Designing a small binder for Aec69

How can a small helical protein grip a patch of beta strands and loop where oily side chains, charged side chains and backbone groups lie close together? Covering the oily parts is generally favorable, but burying a polar group without a partner has a cost. This is the problem posed by Aec69, a protein from Enterobacterales.

Target sequence: MNNMLKSVISAATLSLCLLTPAHAEEQRYISIRNTDTVWVPGNICVYRFRLDNGGSGEGFGPLTLSLRLKDEQGNTLAVGEMGVEPFGDSDASRTQDASLEHECVENVSSVEIMKATEASEGYQTDLPLSVFDPQYYRPLPVSVAGGKAS

Starting binder, 64 residues: LPRFMRGLSPEELEEARRVGREYYEKYKDDPDADEKFLEDAERLGISMDKARYYSYYMNLFRNQ

The two are predicted to dock like this:
């Protein structure tokens, strides 16, 4: 009886130790949601987003996000690139609004982030998509390529 | 700001916001607001660039 209890406790302790180092690394964070869509003459749709670093304290340089507009079945309706101005260096600059402008297409149901880059020291660096916490609620849910919507 | 508005001066942005609000108030409950705004813009000779600025704010206010 006592030997089995000691073995269970030892196994649980080792599992906790293995998990702790993986979570100790600080990673930058972006919550992203679609806020609305605005129509303008020329049949142009402005898809607006809000990005929020969650108070992580680490900011971002200028970003370029490759976005895919999808219908309800997951088919690609359009692709485009969205520029994001720097943000996140302080509580006062924690959020940034950004927009994708594209000729309006019908039946847009969601937006997928396919790729992201960050400008640094005059060149573009891949930003891992795991940085994004896409918001899965109306008006348009956001997701990342190869991941689940949050 | 959308790219088509990034070259505007502060005075031009203030005008776009003010005129956009006026059209919002005029058409806010109208399902044909975009069509009616375009009819006004054509009748008044408003350039396509200005029509986009005014419509952007009109529709931004309608979404709020």
């Amino acid at each position: 009886m006592n030997n089995m209890l000691k073995s269970v406790i030892s196994a649980a302790t080792l599992s906790l130790c293995l998990l702790t180092p993986a979570h100790a690394e600080e990673q930058r964070y972006i919550s992203i949601r679609n806020t609305d869509t605005v129509w303008v003459p020329g049949n142009i749709c402005v898809y607006r987003f809000r990005l929020d670093n969650g108070g992580s304290g680490e900011g971002f340089g200028p970003l370029t996000l490759s976005l895919r507009l999808k219908d309800e079945q997951g088919n690609t309706l359009a692709v485009g690139e969205m520029g994001v101005e720097p943000f996140g260096d302080s509580d006062a600059s924690r959020t940034q609004d950004a927009s994708l402008e594209h000729e309006c297409v019908e039946n847009v149901s969601s937006v997928e982030i396919m790729k992201a880059t960050e400008a640094s020291e005059g060149y573009q660096t891949d930003l891992p998509l795991s940085v994004f916490d896409p918001q899965y609620y109306r008006p348009l849910p956001v997701s990342v390529a190869g991941g689940k919507a949050s | 700001l959308p790219r088509f508005m990034r070259g505007l001066s502060p005075e031009e942005l203030e005008e776009a916001r003010r005129v956009g609000r006026e059209y919002y108030e005029k058409y806010k409950d109208d399902p044909d607001a975009d069509e009616k705004f375009l009819e006004d813009a054509e009748r008044l000779g408003i350039s396509m660039d200005k029509a986009r600025y005014y419509s952007y704010y009109m529709n931004l206010f309608r979404n709020q």

All structures and binding outcomes here come from computation, not experiment.

The site includes the target's nonpolar V38, W39, V40, P41 and V46 and its charged D36, R48 and E101. The binder faces it with an N-terminal loop and helices 2 and 3. Every mutation is in the binder, and each mutant is made from and compared with the best design so far.

Problem: Does the L38F mutant, altered in helix 2, show enhanced predicted affinity?

Solution: No, greatly diminished. The binder's L38 rests against the target's W39 and P41, but with phenylalanine the complex cannot be modelled reliably. A rigid ring may be too bulky here. The starting design stays.

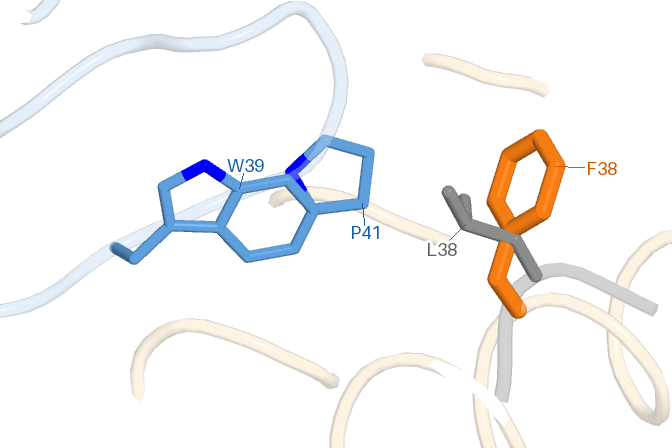
L38F near the target's W39 and P41, with the old side chain gray, the new one orange and target residues blue, as in all the close-ups. Throughout, dashed lines are the polar contacts of just the one model drawn; only those that persist from model to model count as bonds in the text.

Problem: If you tried Y56Q in helix 3, what outcome for binding would you anticipate?

Solution: A steep predicted decline. The binder's Y56 lies across the target's V38, V40 and V46 and hydrogen-bonds to its R48. The mutant has no dependable bound arrangement. Glutamine can form hydrogen bonds but probably cannot replace a ring over the valines, so tyrosine stays.

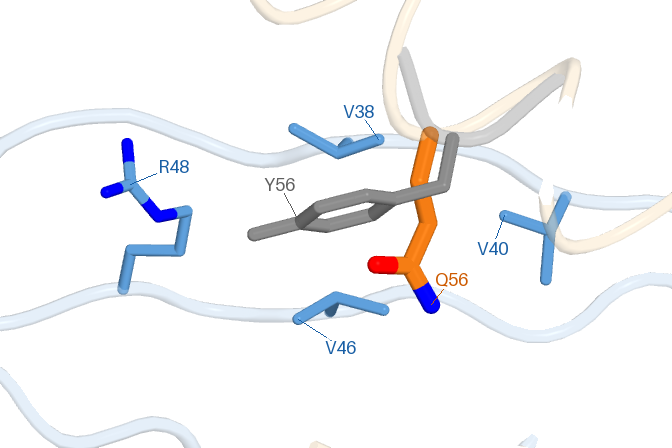
Y56Q laid onto the earlier design's pose, with the target's V38, V40, V46 and R48.

Problem: Might D34N in helix 2, together with F61Y in helix 3, make a weaker binder?

Solution: Not weaker; predicted to be stronger, in fact. The binder's N34 touches the target's W39 as D34 did, and neither residue at 61 makes lasting contact. The binder's S55 even loses its hydrogen bond to the W39 backbone. Removing a charge beside tryptophan may help, but the contacts neither explain the gain nor assign it to one mutation. Both are carried forward.

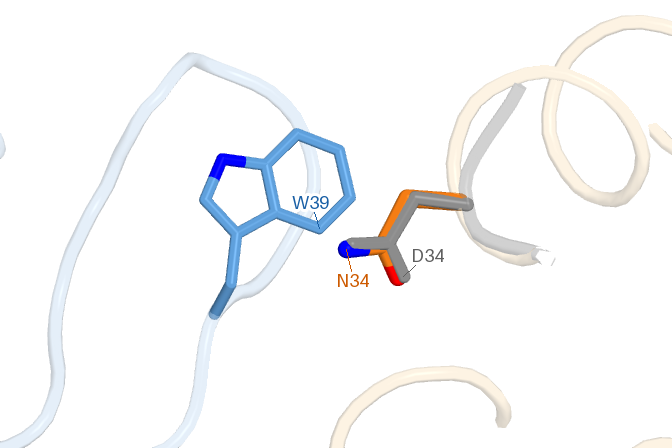
D34N beside the target's W39.

Problem: Does L38V in helix 2 enhance predicted affinity over the best design so far?

Solution: Yes, it is enhanced. Valine keeps leucine's contact with the target's W39 and gives up the one with P41. Taken with L38F, this suggests that a compact nonpolar side chain lets the helix settle more comfortably. L38V is carried forward.

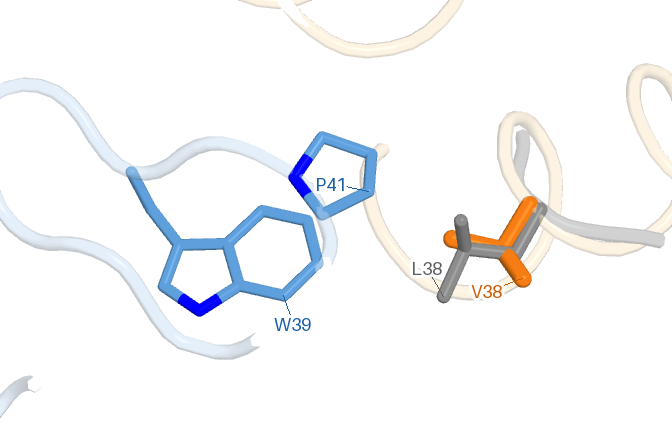
L38V with the target's W39 and P41.

Problem: What would you expect from R52F in helix 3?

Solution: A large drop in predicted binding. The binder's R52 lies along the target's V40 and P41 and hydrogen-bonds to the P41 backbone. Phenylalanine keeps only the packing on P41, and its side chain cannot donate that bond. The binder's M48 also leaves P41, and its N63 loses hold of the target's D36, suggesting a wider shift. Arginine stays.

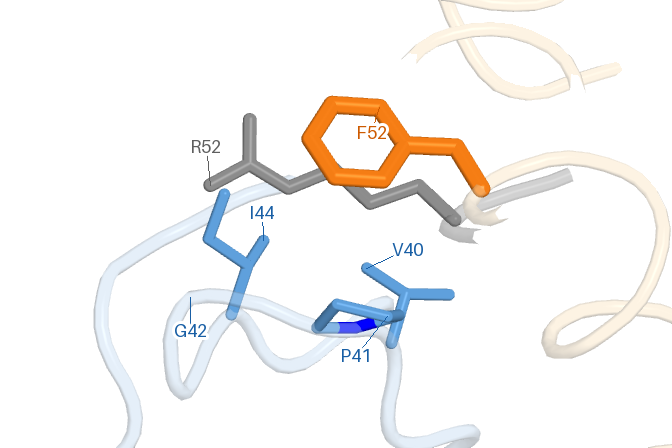
R52F with the target's V40, P41, G42 and I44.

Problem: Could you say whether F4V in the N-terminal loop, with M48Y in helix 3, weakens binding?

Solution: Yes, the prediction is far weaker. The binder's F4 spans the target's V40, V46 and E101, whereas valine only grazes E101. Tyrosine at 48 merely brushes the target's P41 and G42, where methionine sat against P41, and the binder's N63 no longer packs against D36. Either mutation could be responsible, and neither is kept.

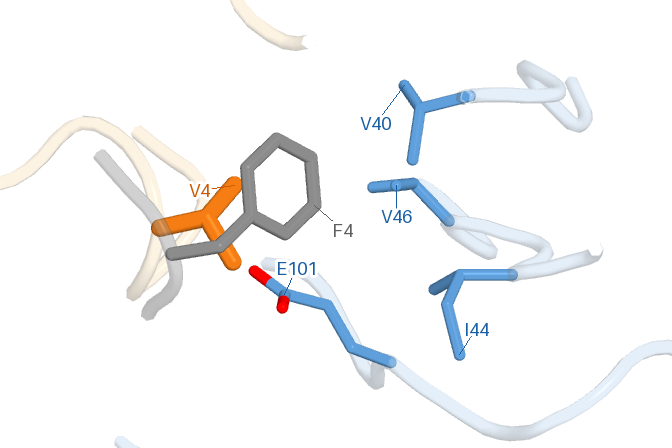
F4V with the target's V40, I44, V46 and E101.

Problem: Does the loop mutant P2E show higher predicted affinity?

Solution: No, far lower, and it is dropped. The binder's P2 sits against the target's V46 and E101, while the mutant finds no reliable placement. Glutamate may be repelled by E101, and losing proline may also loosen the loop.

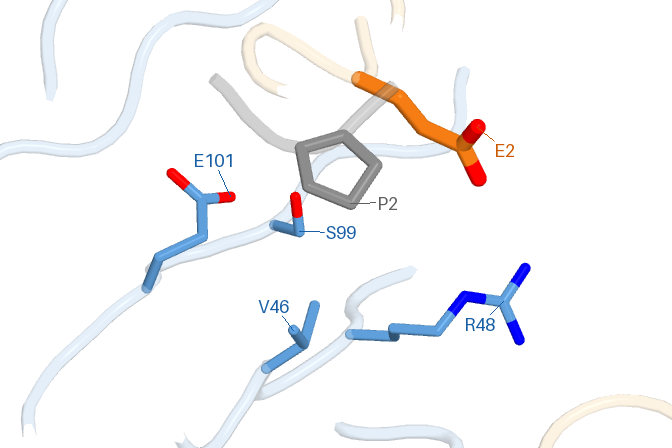
P2E laid onto the earlier design's pose, with the target's V46, R48, S99 and E101.

Problem: If you tried V38N in the binder's helix 2, what would you anticipate?

Solution: A sharp decline in modelled binding. Asparagine touches the target's W39 just as valine does, so the contacts alone do not explain it. Small size is apparently insufficient, perhaps because a polar amide is costly to shield from water here. Valine stays.

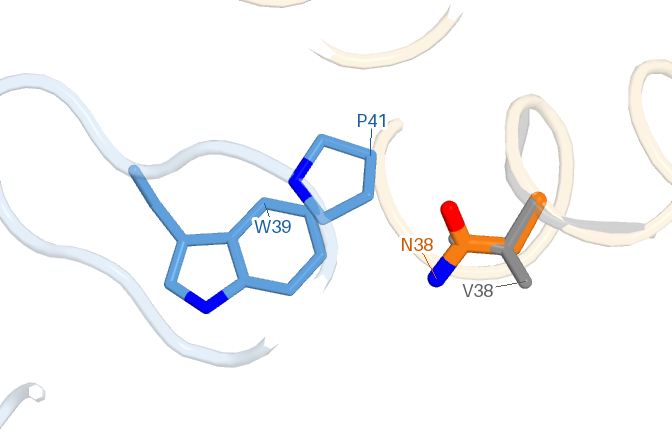
The binder's V38N mutation with the target's W39 and P41.

Problem: Do N34Q in helix 2 and Y56F in helix 3 make this a weaker binder?

Solution: Yes, much weaker by prediction. Glutamine still meets the target's W39, and phenylalanine covers the target's V38, V40, V46 and R48 as tyrosine does. What disappears is the hydrogen bond to R48. The missing hydroxyl is the natural suspect, though N34Q may contribute. Both are discarded.

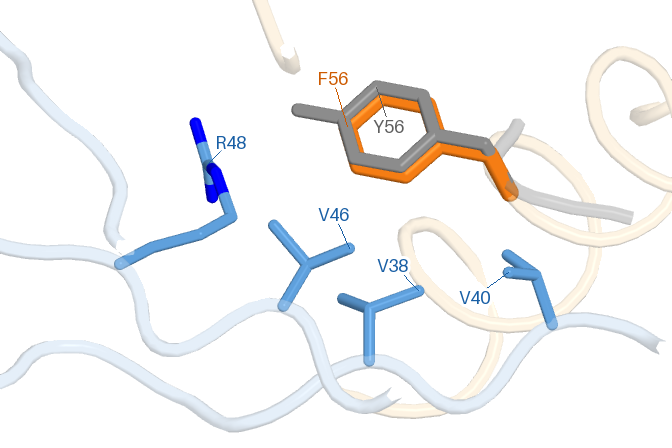
Y56F with the target's V38, V40, V46 and R48.

Problem: Does the A51M and R52Q mutant, altered in helix 3, show enhanced predicted affinity?

Solution: No, comparable. Methionine packs against the target's P41, which alanine hardly reaches. Glutamine reproduces arginine's contacts with the target's V40 and P41, including the backbone hydrogen bond. A positive charge at 52 therefore seems dispensable, at least alongside M51. The best design so far is unchanged.

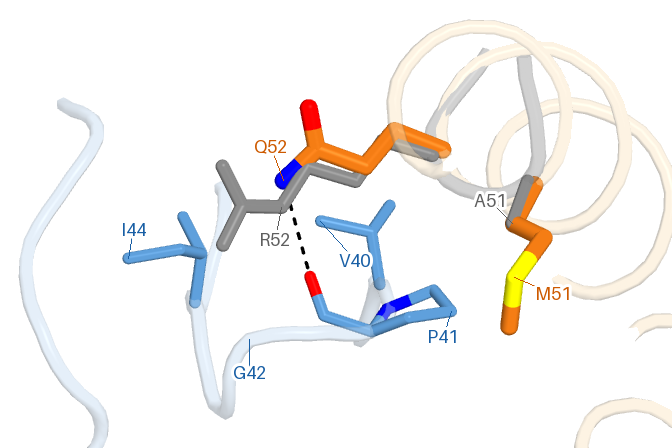
R52Q and A51M with the target's V40, P41, G42 and I44.

Problem: What outcome would you anticipate from R3M in the loop, with A51K and Y56A in helix 3?

Solution: A large predicted decline, with no trustworthy bound structure. Methionine cannot supply the hydrogen bond from the binder's R3 side chain to the target's E81 backbone. Lysine puts a charge near the target's P41, and alanine removes both the ring and the hydroxyl of Y56. That last loss is a plausible cause, given Y56Q, but is not isolated here. None is kept.

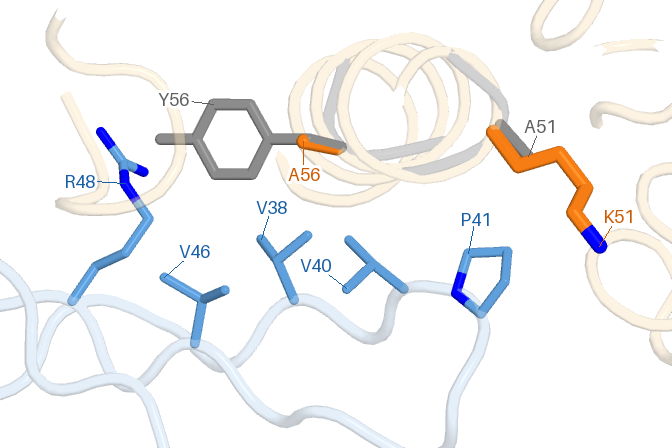
Y56A and A51K laid onto the earlier design's pose, with the target's V38, V40, P41, V46 and R48.

Problem: Might R52L in helix 3 weaken binding?

Solution: Yes, predicted binding is far weaker, and the mutant cannot be placed with confidence. Leucine looks suited to the target's V40 and P41, but like phenylalanine it offers no side-chain donor to the P41 carbonyl. Arginine and glutamine both do, which suggests that this bond matters. Arginine stays.

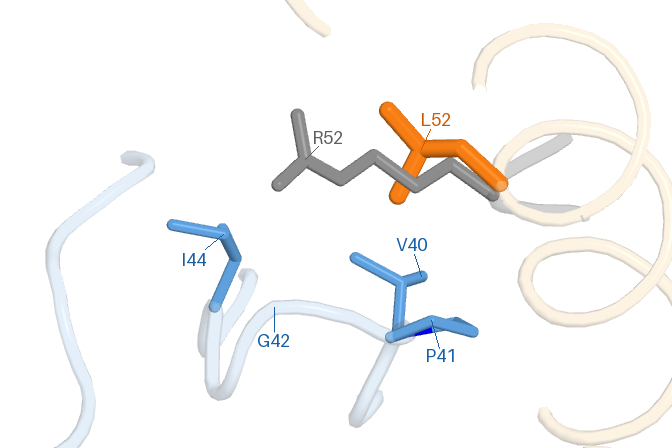
R52L laid onto the earlier design's pose, with the target's V40, P41, G42 and I44.

Problem: Does S55W in helix 3 enhance predicted affinity?

Solution: No, it is greatly diminished. Serine touches only the target's P41, while tryptophan also reaches V40 and W39 and hydrogen-bonds to the W39 backbone. Elsewhere, the binder's F4 trades the target's V46 for I44 and gains a backbone bond to E101, but the binder's P2 leaves E101 and its N34 leaves W39. The large ring probably displaces the binder, at a cost the new contacts do not repay. S55W is dropped.

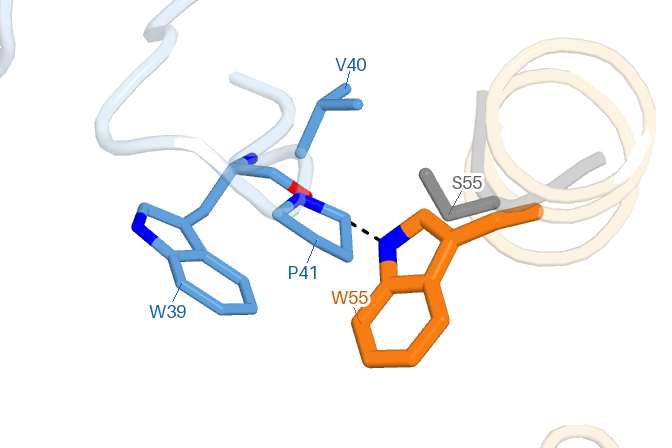
S55W with the target's W39, V40 and P41.

Problem: If you combined F4E in the loop with F37N and V38K in helix 2, what would you expect?

Solution: A severe predicted decline, with no reliable complex. Three nonpolar binder residues turn polar: F4 against the target's V40, V46 and E101, F37 at the edge of P41, and V38 against W39. Charges probably suit these surfaces poorly, though the effects cannot be separated. All are discarded.

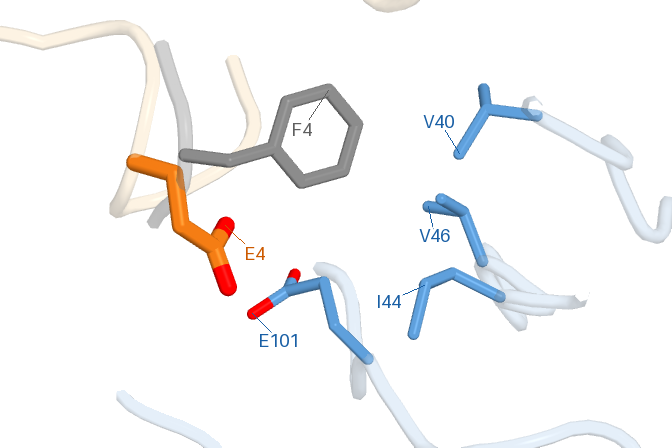
F4E laid onto the earlier design's pose, with the target's V40, I44, V46 and E101.

Problem: Would P2N in the loop, with R52W in helix 3, make a weaker binder?

Solution: Yes, far weaker in the prediction, which gives no convincing bound arrangement. Asparagine replaces the proline that meets the target's V46 and E101. Tryptophan has a donor, but its rigid bulk may keep it from bonding to the target's P41 as arginine does. Either mutation could suffice, and neither is kept.

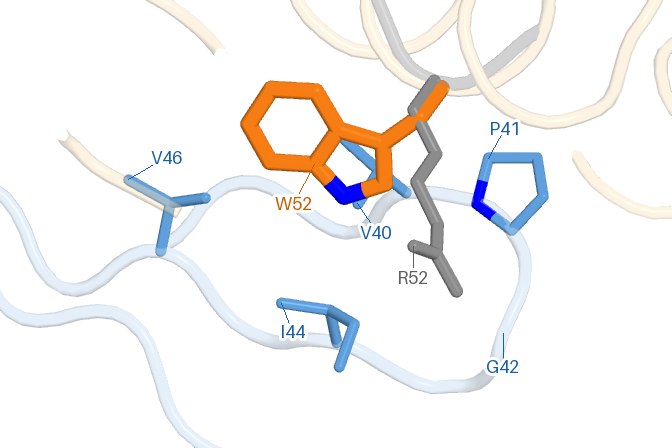
R52W laid onto the earlier design's pose, with the target's V40, P41, G42, I44 and V46.

Problem: Does the helix 3 mutant carrying Y53E, S55A and L60M show enhanced predicted affinity?

Solution: Yes, enhanced. Alanine at 55 touches the target's V40 as well as P41, methionine at 60 takes over leucine's contact with the target's R48, and position 53 makes no lasting contact before or after. A small, nonpolar, helix-favoring residue plausibly suits 55, but no single mutation can be credited. All three are carried forward.

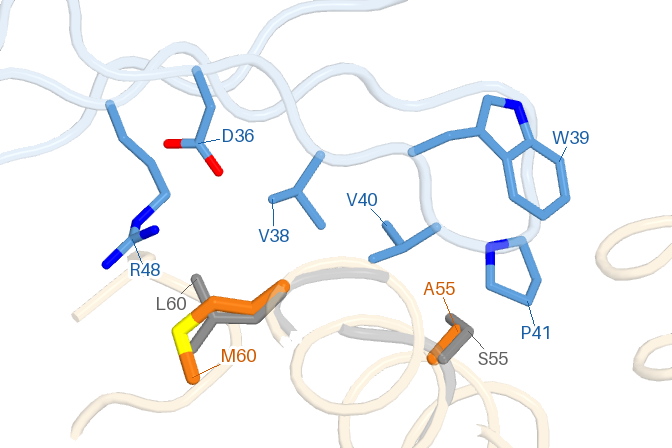
S55A and L60M with the target's D36, V38, W39, V40, P41 and R48.

Problem: What would you anticipate from L1Y at the N-terminus, with A51E in helix 3?

Solution: A large fall in predicted binding. Tyrosine, like leucine, only skims the target's S99. Glutamate presses on the target's P41, which alanine scarcely touches, while the binder's F37 loses P41 and its R3 loses the bond to the E81 backbone. Methionine was tolerated at 51 alongside R52Q, so charge may matter more than size, although L1Y could also disturb the loop. Neither is kept.

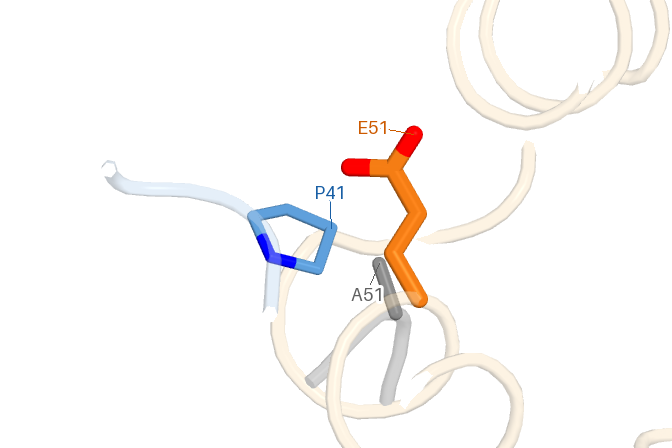
A51E beside the target's P41.

The best design overall carries D34N, L38V, Y53E, S55A, L60M and F61Y. It is predicted to bind far better than the starting design, and its interface is modelled with confidence.

Final binder: LPRFMRGLSPEELEEARRVGREYYEKYKDDPDANEKFVEDAERLGISMDKAREYAYYMNMYRNQ

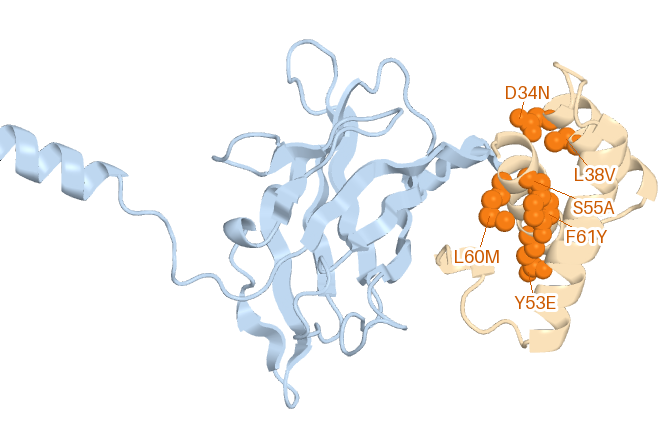
The whole final complex, with the target pale blue, the binder pale orange and side chains that differ from the start as orange spheres.

What does Aec69 want from a binder? In helix 3, the predictions favor tyrosine at 56, with its ring on the target's valines and its hydroxyl at R48, and a flexible donor at 52, arginine or perhaps glutamine, for the P41 backbone. They favor a small residue at 55 and a compact nonpolar one at 38 in helix 2, against the target's W39. In the loop they favor keeping P2 and, less certainly, R3 and F4, which together engage the target's V40, V46, E81 and E101.

The binder's N34 on W39, F37 and M48 on P41, and M60 on R48 complete the modelled packing. Its N59 and N63, never varied, hydrogen-bond to the target's W39 backbone and to D36 and the T37 backbone, respectively.

The predictions disfavor large rings at binder positions 38 and 55, polar residues at 38, purely nonpolar ones at 52, glutamate at 2, replacement of Y56 and, tentatively, charge at 4 or 51. Above all, they favor side chains that fit while preserving the key hydrogen bonds over those that simply touch more of the target.